Target: acylphosphatase from leotiomyceta (the sequence may be one domain of it)
Target sequence: MSKRIAFTVSGEVQGVSYRYFAKKKADGYGLIGWVRNTDDEKVTGEVQGPSSEISKFVEDLNQGPSAAKVSGVEQKELDVKSEGKEEGGFNVVK
Starting nanobody (VHH), 113 residues: QVQLQESGGGLVQPGGSLRLSCAASGTTVSSTRMGWYRQAPGKERELVASIGTRGYTFYAESVEGRFTISRDNVKNTLYLQMNSLKPEDTAMYYCRDFYSDSWGQGTQVTVSS

Here is the predicted structure of the unmutated complex.
Amino acid sequence: MSKRIAFTVSGEVQGVSYRYFAKKKADGYGLIGWVRNTDDEKVTGEVQGPSSEISKFVEDLNQGPSAAKVSGVEQKELDVKSEGKEEGGFNVVK
Amino acid sequence: QVQLQESGGGLVQPGGSLRLSCAASGTTVSSTRMGWYRQAPGKERELVASIGTRGYTFYAESVEGRFTISRDNVKNTLYLQMNSLKPEDTAMYYCRDFYSDSWGQGTQVTVSS
């Protein structure tokens, strides 16, 4: 079953290549969406695809890249984006 | 309802080529992310290649440069061109529609001398 979630990652997660870590993982799972840094020193984004792949992606978000210290990952389920409205891939945005 | 049917598998010698096809109904191959997976005996299914609605492609490191994913929107068919095949490419190959999370029944590829 396909789903879409918003995620917010807390901890020491900016300046440690977290967004590119997330993109690499999402690409490898075939997930679409986006990720960015927030003004309050978190990482946030949205991801869509099969729920089993999203679960693996969230496990990776909790781990983070080696330089990160992840303190939490919050999730919120969103409506899936339909044909022609979804991202073409997983993008790092500013 | 989405239905996916793979074809084009078979027995081939190392170094050979095959083209897999995945005929789709109930979805449009250009309107969803589509992918090819493979599963060797005793292993988990792994993503081999995917293509997004805007043509963004992804390839597993083990197949990059040898395999090409593509689609024909008129025939509503997804393809996987497999060149320079190796024995480790032996697996059941499946197509997947990521939006509906639908799978085909698979087509066997066997690379053996």

Every structure and every binding outcome below is a computed prediction; nothing here was measured. Numbering runs sequentially along each chain.

### Mutant 1: Gly52Val/Phe98Asn/Asp101Met

Once Gly52Val/Phe98Asn/Asp101Met was introduced, the predicted interaction between this binder and the target weakened sharply, so the working design remained the starting one. There, Phe98 and Asp101 in CDR3 both packed on the target's Pro50, Phe98 also covered Gly30, and Gly52 in CDR2 only grazed Gly88. The mutant gave no reliable placement, so its new contacts are unknown. Polar Asn98 probably covers nonpolar Pro50 less well than Phe.

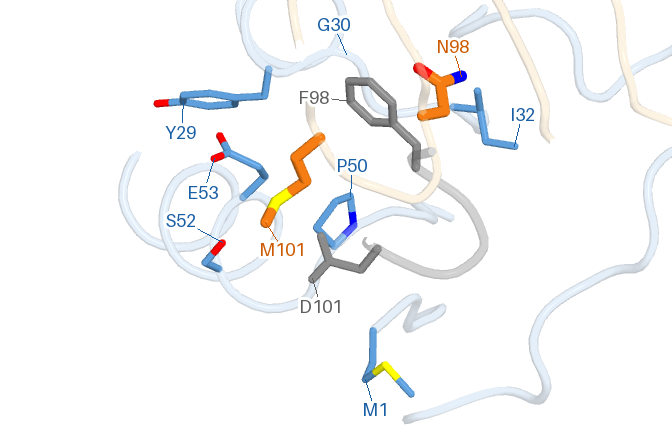
Phe98Asn and Asp101Met in close-up, with old side chains gray, new ones orange, and target residues including Gly30 and Pro50 blue. Only one of the repeated predictions is pictured each time, with dashes for its possible hydrogen bonds; a bond that most other predictions lack is treated as absent in the text.

### Mutant 2: Arg33Asn/Asp101Ile

In this model, Arg33Asn/Asp101Ile appeared to leave the binder far worse at binding the target, and neither swap was kept. Arg33, in CDR1, had packed on the target's Gly30 and Ile32 while its side chain H-bonded to the backbone of Gly88. Asp101 had packed on Pro50. No trustworthy pose came out for the pair. Asn is much shorter than Arg and uncharged, so it may not span the same ground.

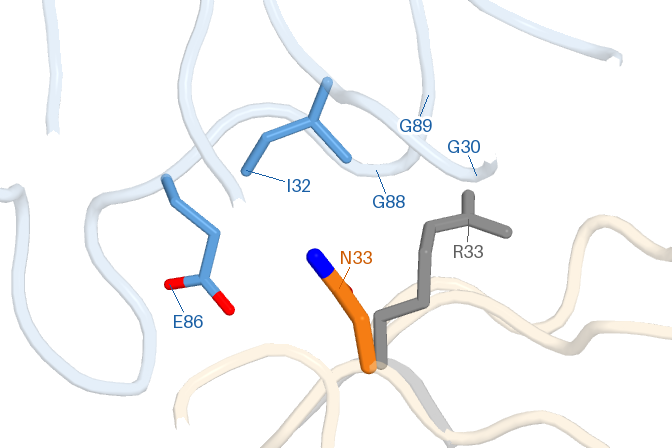
Arg33Asn, with the variant laid onto the earlier design's pose, near target residues Gly30, Ile32 and Gly88.

### Mutant 3: Gly52Val/Phe58Asp/Arg96Ala

Predicted affinity class for Gly52Val/Phe58Asp/Arg96Ala: compromised, by a wide margin. The working design was unchanged. In it, Phe58 in CDR2 packed on the target's Asp27 and Gly28, while Arg96 in CDR3 packed on Pro50 and formed a salt bridge with Glu53. The mutant's pose was too uncertain to read. Charge is a plausible culprit: Asp58 would sit near the target's own Asp27, and Ala96 cannot pair with Glu53.

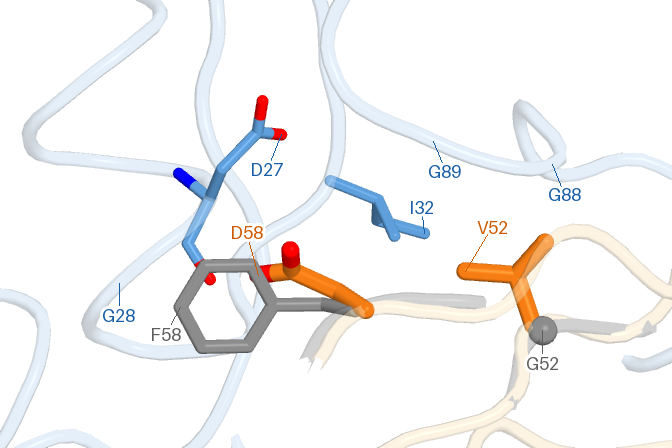
Phe58Asp and Gly52Val, with the variant laid onto the earlier design's pose, near target residues Asp27, Gly28 and Gly88.

### Mutant 4: Phe58Val/Asp101Asn

Once Phe58Val/Asp101Asn was introduced, the modelled interaction between binder and target weakened greatly, and both swaps were dropped. Phe58 had covered the target's Asp27 and Gly28, and Asp101 had packed on Pro50. What replaced those contacts can't be said, as the model never settled on a placement. Val is smaller than Phe and has no ring, so it likely covers less of the target.

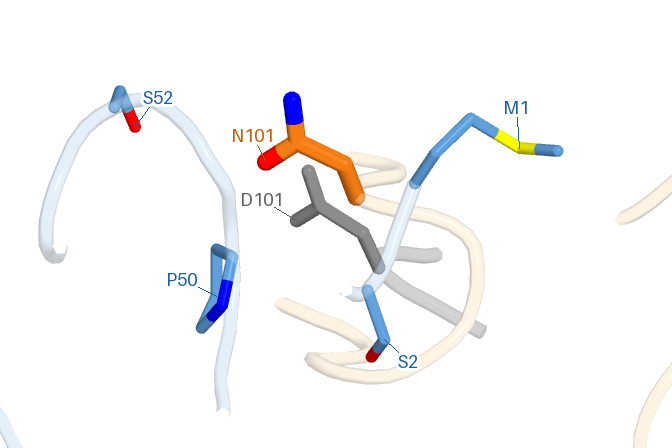
Asp101Asn in close-up, with target residues Met1, Ser2, Pro50 and Ser52.

### Mutant 5: Gly52Lys/Thr53Arg/Arg54Lys

In this model, Gly52Lys/Thr53Arg/Arg54Lys appeared to leave the binder far worse at binding the target, so the working design stood. Arg54 had packed on the target's Gly88; Thr53 had only brushed Glu86, Glu87 and Gly88. Extra positive charge beside two glutamates sounds attractive, but the prediction didn't reward it. No dependable pose was available to show why. One possibility is bulk, since Lys52 is far larger than Gly.

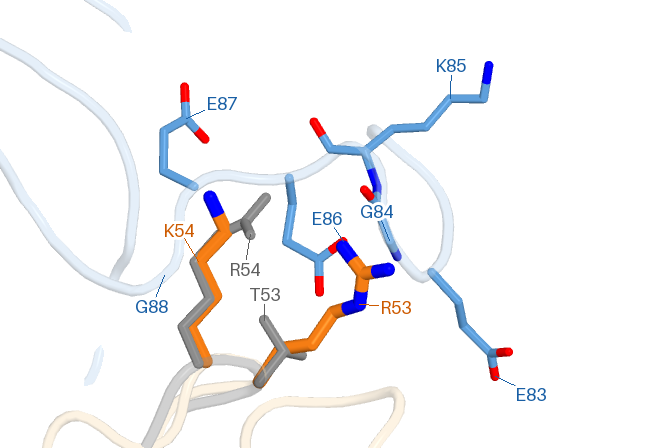
Arg54Lys and Thr53Arg, with the variant laid onto the earlier design's pose, near target residues Glu86, Glu87 and Gly88.

### Mutant 6: Thr32Ile/Tyr99Gln

Predicted affinity class for Thr32Ile/Tyr99Gln: improved. Both swaps went into the working design. Position 32 in CDR1 had no steady target contact before or after. Tyr99 in CDR3 had made a backbone H-bond to the target's Ser2 and packed on Ser82; Gln99 kept a backbone-to-backbone H-bond with Ser2 but lost the packing. Elsewhere, Thr53 now packed on Glu83 and Arg96 on Glu53, while Arg33 lost its H-bond to Gly88, Phe58 its packing on Gly28 and Asp101 its packing on Pro50. That mixed exchange doesn't explain the gain, and neither swap can claim it.

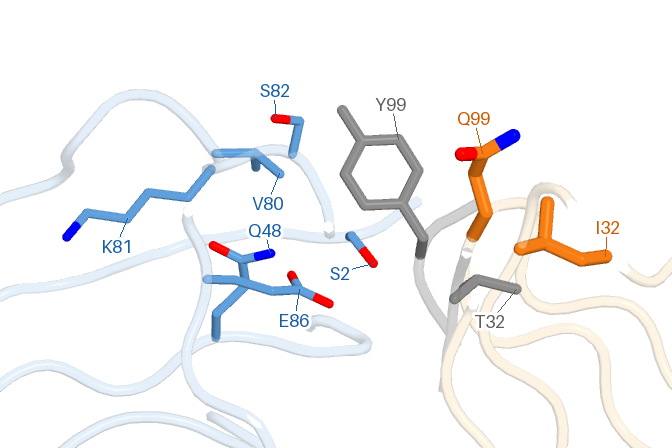
Tyr99Gln and Thr32Ile in close-up, with target residues Ser2, Ser82 and Glu86.

### Mutant 7: Gly52Ser/Phe58Tyr

Once Gly52Ser/Phe58Tyr was introduced, the interaction between this binder and the target was predicted to weaken sharply. The working design kept Gly52 and Phe58. This time the contacts were readable: Ser52 packed on the target's Glu83, and Tyr58 H-bonded to Lys23 and packed on Gly88 and Gly89 instead of Asp27. In exchange, Thr53 left Glu83, Tyr56 left Gly88 and Arg96 no longer packed on Glu53. The polar hydroxyl that Tyr adds may have favored this different arrangement.

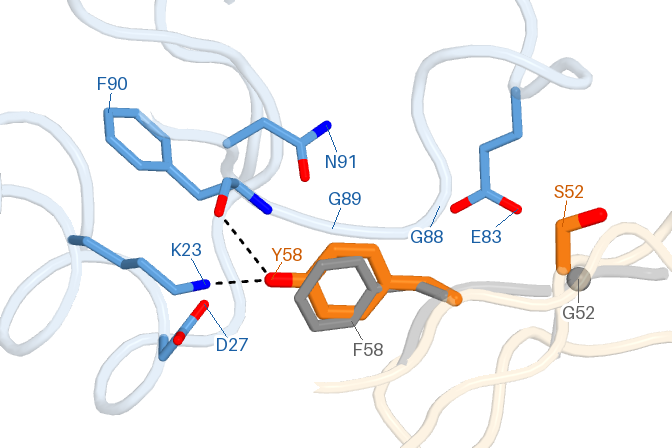
Phe58Tyr and Gly52Ser, with the old binder laid onto the new pose, near target residues Lys23, Asp27, Glu83 and Gly88.

### Mutant 8: Arg33Thr/Thr53Arg/Phe58Lys

In this model, Arg33Thr/Thr53Arg/Phe58Lys appeared to leave the binder far worse at binding the target, and all three swaps were discarded. In the working design, Arg33 H-bonded to the backbone of the target's Gly30 and packed on Ile32, Thr53 packed on Glu83, and Phe58 packed on Asp27. The mutant's placement was unresolved. Lys58 would bring a favorable charge near Asp27, but it gives up Phe's aromatic surface, which may matter more.

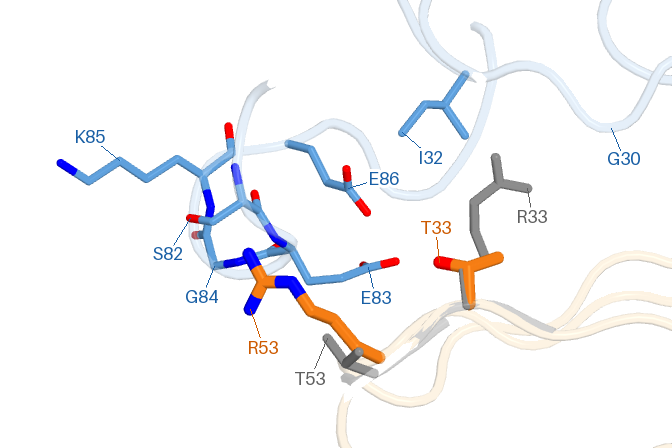
Arg33Thr and Thr53Arg, with the variant laid onto the earlier design's pose, near target residues Gly30, Ile32 and Glu83.

### Mutant 9: Gly52Ser/Phe58Ser/Arg96Thr

Predicted affinity class for Gly52Ser/Phe58Ser/Arg96Thr: severely compromised. Nothing was carried forward. Arg96 had packed on the target's Pro50 and Glu53 and held a salt bridge with Glu53; Phe58 had packed on Asp27; Gly52 had no steady contact. The model offered no pose worth interpreting. Thr is neutral, so the salt bridge must go, which probably contributed.

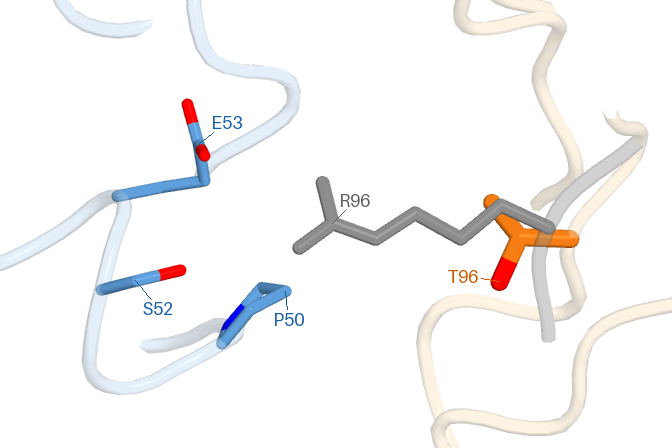
Arg96Thr in close-up, with target residues Pro50, Ser52 and Glu53.

### Mutant 10: Val29Leu/Thr53Ser/Gln99Tyr

Once Val29Leu/Thr53Ser/Gln99Tyr was introduced, the predicted interaction between binder and target weakened, though less drastically than in most earlier failures. The working design stayed put. Tyr99 packed on the target's Val80, Ser82 and Glu83 but lost the backbone H-bond with Ser2, and Ser53 lost Thr53's packing on Glu83. Position 29 in CDR1 touched nothing steadily either way. Arg33 traded its H-bond to Gly30 for one to Gly88, Phe58 regained Gly28 and Asp101 regained Pro50, while Arg96 stopped packing on Glu53. The contacts don't single out a cause.

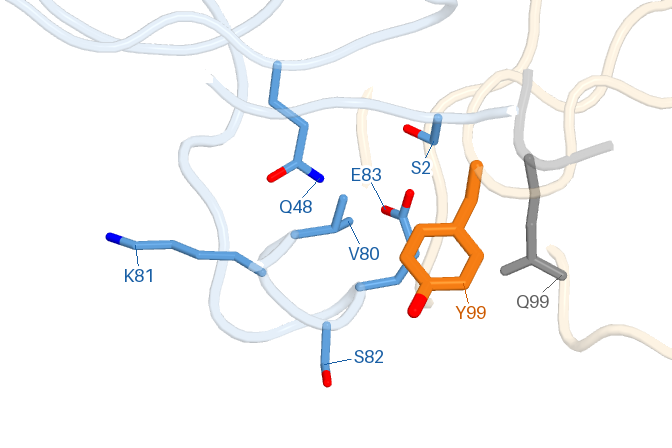
Gln99Tyr in close-up, with target residues Ser2, Val80, Ser82 and Glu83.

### Mutant 11: Arg33Asn/Ser100Val

In this model, Arg33Asn/Ser100Val appeared to leave the binder far worse at binding the target, so both were rejected. Arg33 had H-bonded to the backbone of the target's Gly30 and packed on Ile32; Ser100 in CDR3 had merely skimmed Met1. The resulting pose was not dependable. As before, Asn is probably too short to stand in for Arg, though Ser100Val may share the blame.

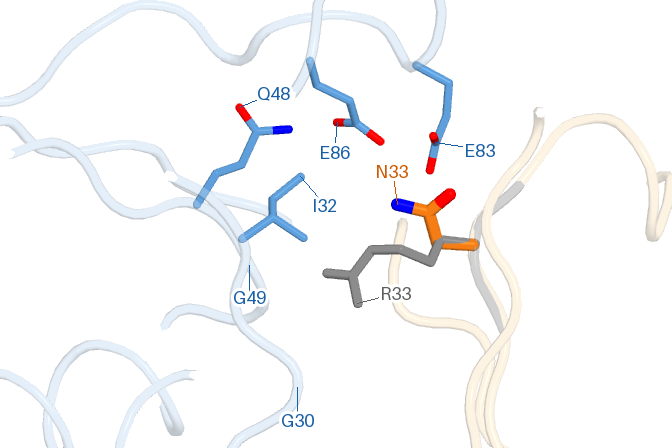
Arg33Asn, with the variant laid onto the earlier design's pose, near target residues Gly30, Ile32 and Glu83.

### Mutant 12: Thr53Ser/Tyr56Phe/Gln99Tyr

Predicted affinity class for Thr53Ser/Tyr56Phe/Gln99Tyr: improved. All three swaps joined the working design. Ser53 H-bonded to the target's Glu86, where Thr53 had packed on Glu83. Tyr99 made two backbone H-bonds with Ser2 and packed on Ser82 and Glu83. Phe56 in CDR2 only grazed Lys23 and Gly88, less than Tyr56 had done. Thr27 gained an H-bond to Glu83, Ile32 packed there too, and Arg33 packed on Gly30 but lost its H-bond to that backbone. Mutant 10 shared two of these swaps and did worse, so the difference lies in losing Val29Leu, adding Tyr56Phe, or both.

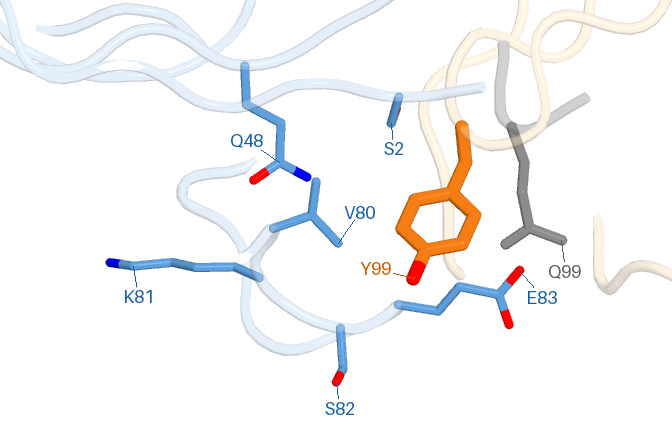
Gln99Tyr in close-up, with target residues Ser2, Lys81, Ser82 and Glu83.

### Mutant 13: Thr27Asp/Phe98Leu/Asp101Asn

Once Thr27Asp/Phe98Leu/Asp101Asn was introduced, the modelled interaction between this binder and the target weakened sharply, and the working design was left alone. Thr27 in CDR1 had H-bonded to the target's Glu83, Phe98 had packed on Gly30 and Pro50 with a backbone H-bond to Ser2, and Asp101 had packed on Pro50. No firm pose emerged. Asp27 would set a negative charge near Glu83, a likely repulsion.

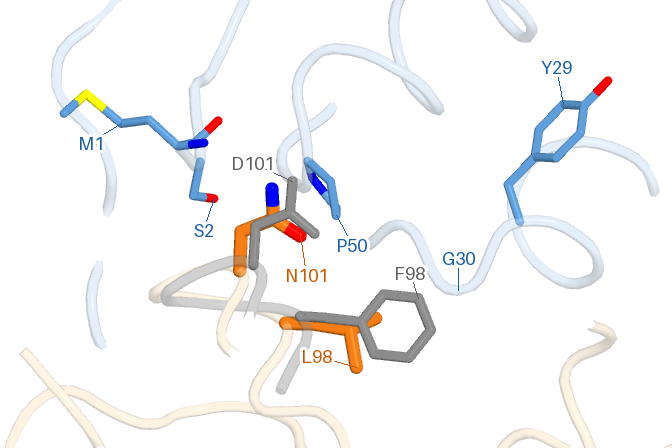
Phe98Leu and Asp101Asn in close-up, with target residues Ser2, Gly30 and Pro50.

### Mutant 14: Tyr99Arg/Asp101Gly

In this model, Tyr99Arg/Asp101Gly appeared to leave the binder far worse at binding the target. Neither swap survived. Tyr99 had supplied backbone H-bonds with the target's Ser2 and packing on Ser82 and Glu83, and Asp101 had packed on Pro50. The new interface couldn't be placed with any certainty. Gly101 has no side chain to cover Pro50, which may be part of it.

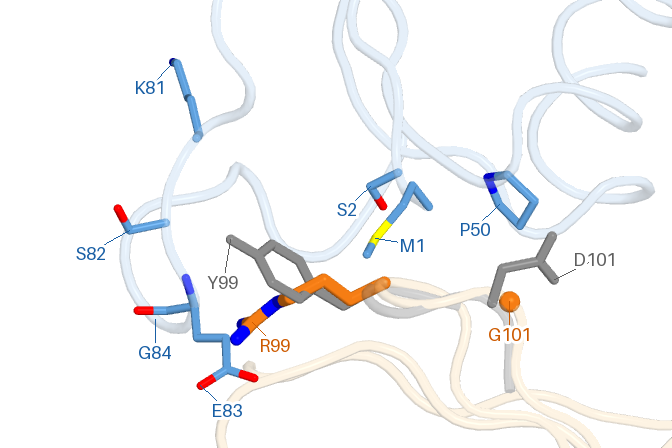
Tyr99Arg and Asp101Gly, with the variant laid onto the earlier design's pose, near target residues Ser2, Pro50, Ser82 and Glu83.

### Mutant 15: Tyr99Asp/Ser100Glu

Predicted affinity class for Tyr99Asp/Ser100Glu: heavily compromised. The working design kept Tyr99 and Ser100. Tyr99 had packed on the target's Ser82 and Glu83 besides its backbone H-bonds with Ser2, while Ser100 had scarcely met Met1. The mutant's own contacts were indeterminate. Two new negative charges close to Glu83 would plausibly be repelled.

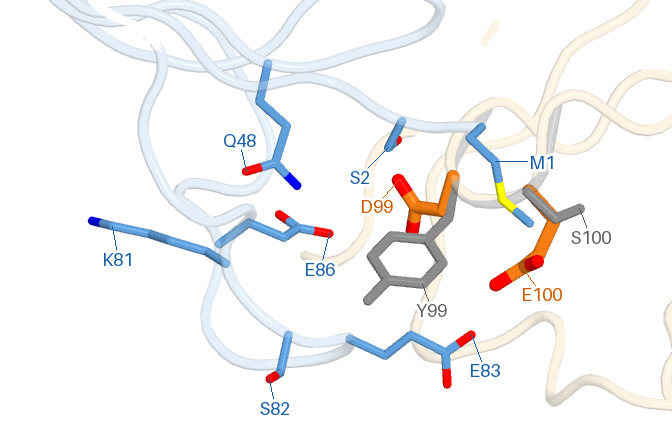
Tyr99Asp and Ser100Glu, with the variant laid onto the earlier design's pose, near target residues Met1, Ser2, Ser82 and Glu83.

### Mutant 16: Phe56Gln/Phe98Leu

Once Phe56Gln/Phe98Leu was introduced, the interaction between this binder and the target was predicted to strengthen greatly, and both swaps entered the working design. Gln56's side chain H-bonded to the backbone of the target's Glu87 and packed on Gly88, which Phe56 had only grazed. Leu98 kept the backbone H-bond to Ser2 and the packing on Pro50 but gave up Gly30. Gln's polar side chain probably suits that stretch of backbone better than Phe, though the two swaps weren't separated.

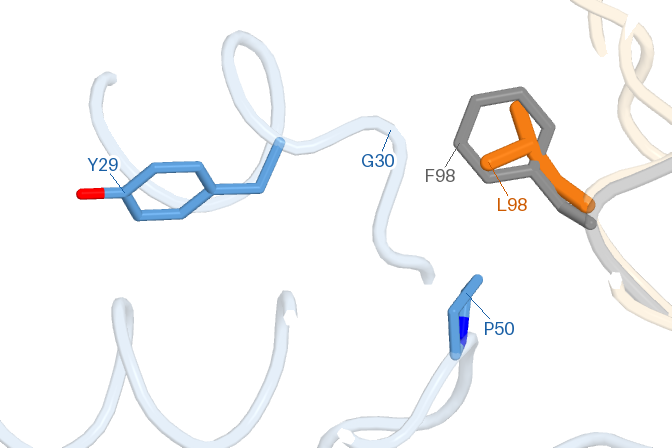
Phe98Leu in close-up, with target residues Tyr29, Gly30 and Pro50.

### Mutant 17: Ser31Ala/Ser53Ala/Arg54Ala

In this model, Ser31Ala/Ser53Ala/Arg54Ala appeared to leave the binder far worse at binding the target, so the working design held. Ala31 in CDR1 retained the backbone-to-backbone H-bond with the target's Gly84. Ala53 lost Ser53's H-bond to Glu86, and Ala54 lost both Arg54's H-bond to the backbone of Glu86 and its packing on Glu87. Ala has no polar group to replace those contacts, the likeliest reason for the drop.

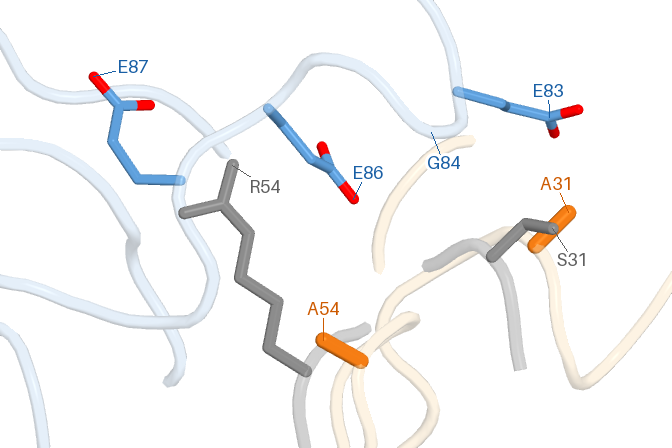
Ser31Ala and Arg54Ala in close-up, with target residues Glu83, Gly84, Glu86 and Glu87.

### Mutant 18: Ser31Tyr/Arg54Tyr

Predicted affinity class for Ser31Tyr/Arg54Tyr: compromised, and badly so. Both swaps were left out. Yet Tyr54 kept the H-bond to the backbone of the target's Glu86 and the packing on Glu87, and Tyr31 kept its H-bond with Gly84 while adding packing on Glu83. The contacts don't explain the loss. Removing Arg54's positive charge from an acidic stretch is one possible reason.

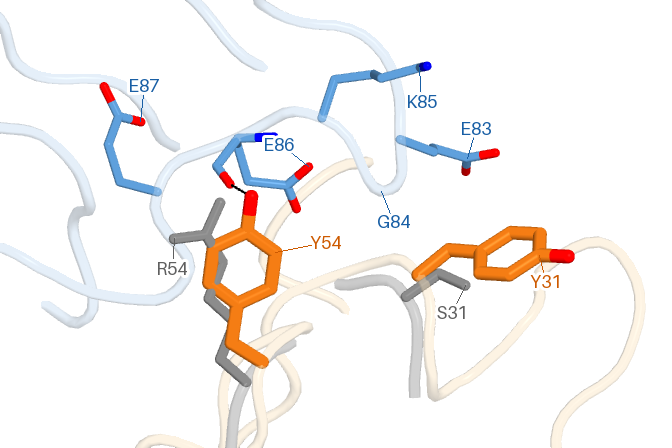
Arg54Tyr and Ser31Tyr in close-up, with target residues Glu83, Gly84, Glu86 and Glu87.

### Mutant 19: Phe58Tyr/Leu98Pro

Once Phe58Tyr/Leu98Pro was introduced, the predicted interaction between binder and target weakened sharply, and neither swap was adopted. Phe58 had packed on the target's Asp27 and Gly28; Leu98 had packed on Pro50 and made a backbone H-bond to Ser2. No credible pose was found. Pro is rigid, which may not suit a position whose backbone takes part in binding.

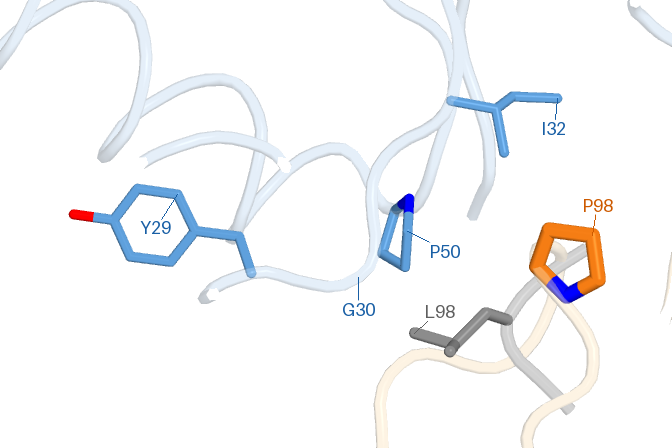
Leu98Pro in close-up, with target residues Gly30, Ile32 and Pro50.

### Where it ended up

The best design overall was mutant 16, predicted to bind far better than the start. It differs by Thr32Ile, Thr53Ser, Tyr56Gln and Phe98Leu; position 99 went to Gln and back to Tyr.

Final sequence: QVQLQESGGGLVQPGGSLRLSCAASGTTVSSIRMGWYRQAPGKERELVASIGSRGQTFYAESVEGRFTISRDNVKNTLYLQMNSLKPEDTAMYYCRDLYSDSWGQGTQVTVSS

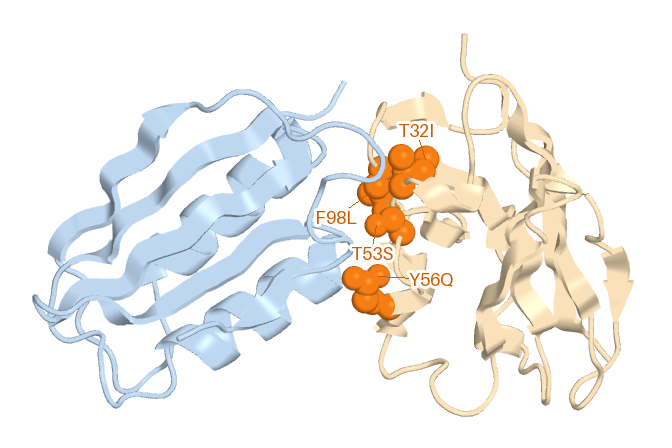
The whole final complex, target pale blue and binder pale orange, with side chains that differ from the start as orange spheres.

### What this target wants from a binder

No swap was ever tested alone, so these are leanings in the predictions, not rules. They favor a nonpolar residue at 98 against the target's Pro50: Leu sits in the best design and Phe served before it, while Asn and Pro appeared only in failures. Next door, they favor Arg96, paired with Glu53, and Asp101 on Pro50; every mutant replacing either did far worse.

They also favor Phe58 over Asp27 and Gly28. Smaller, charged and even Tyr replacements all came in losing combinations. Arg33, reaching backbone at Gly30 or Gly88, has the same history with Asn and Thr.

Along the target's Glu86–Gly88 stretch, the best design uses small polar Ser53, positive Arg54 and polar Gln56. Losing Arg54 looks risky even when the contacts seem intact. Tyr99 suits Ser2, Ser82 and Glu83; Gln was tolerated in one improved mutant, but Arg and Asp weren't. Avoid adding negative charge near Glu83 or Asp27, and be wary of any side chain at Gly52, since Val, Lys and Ser all featured in large predicted losses.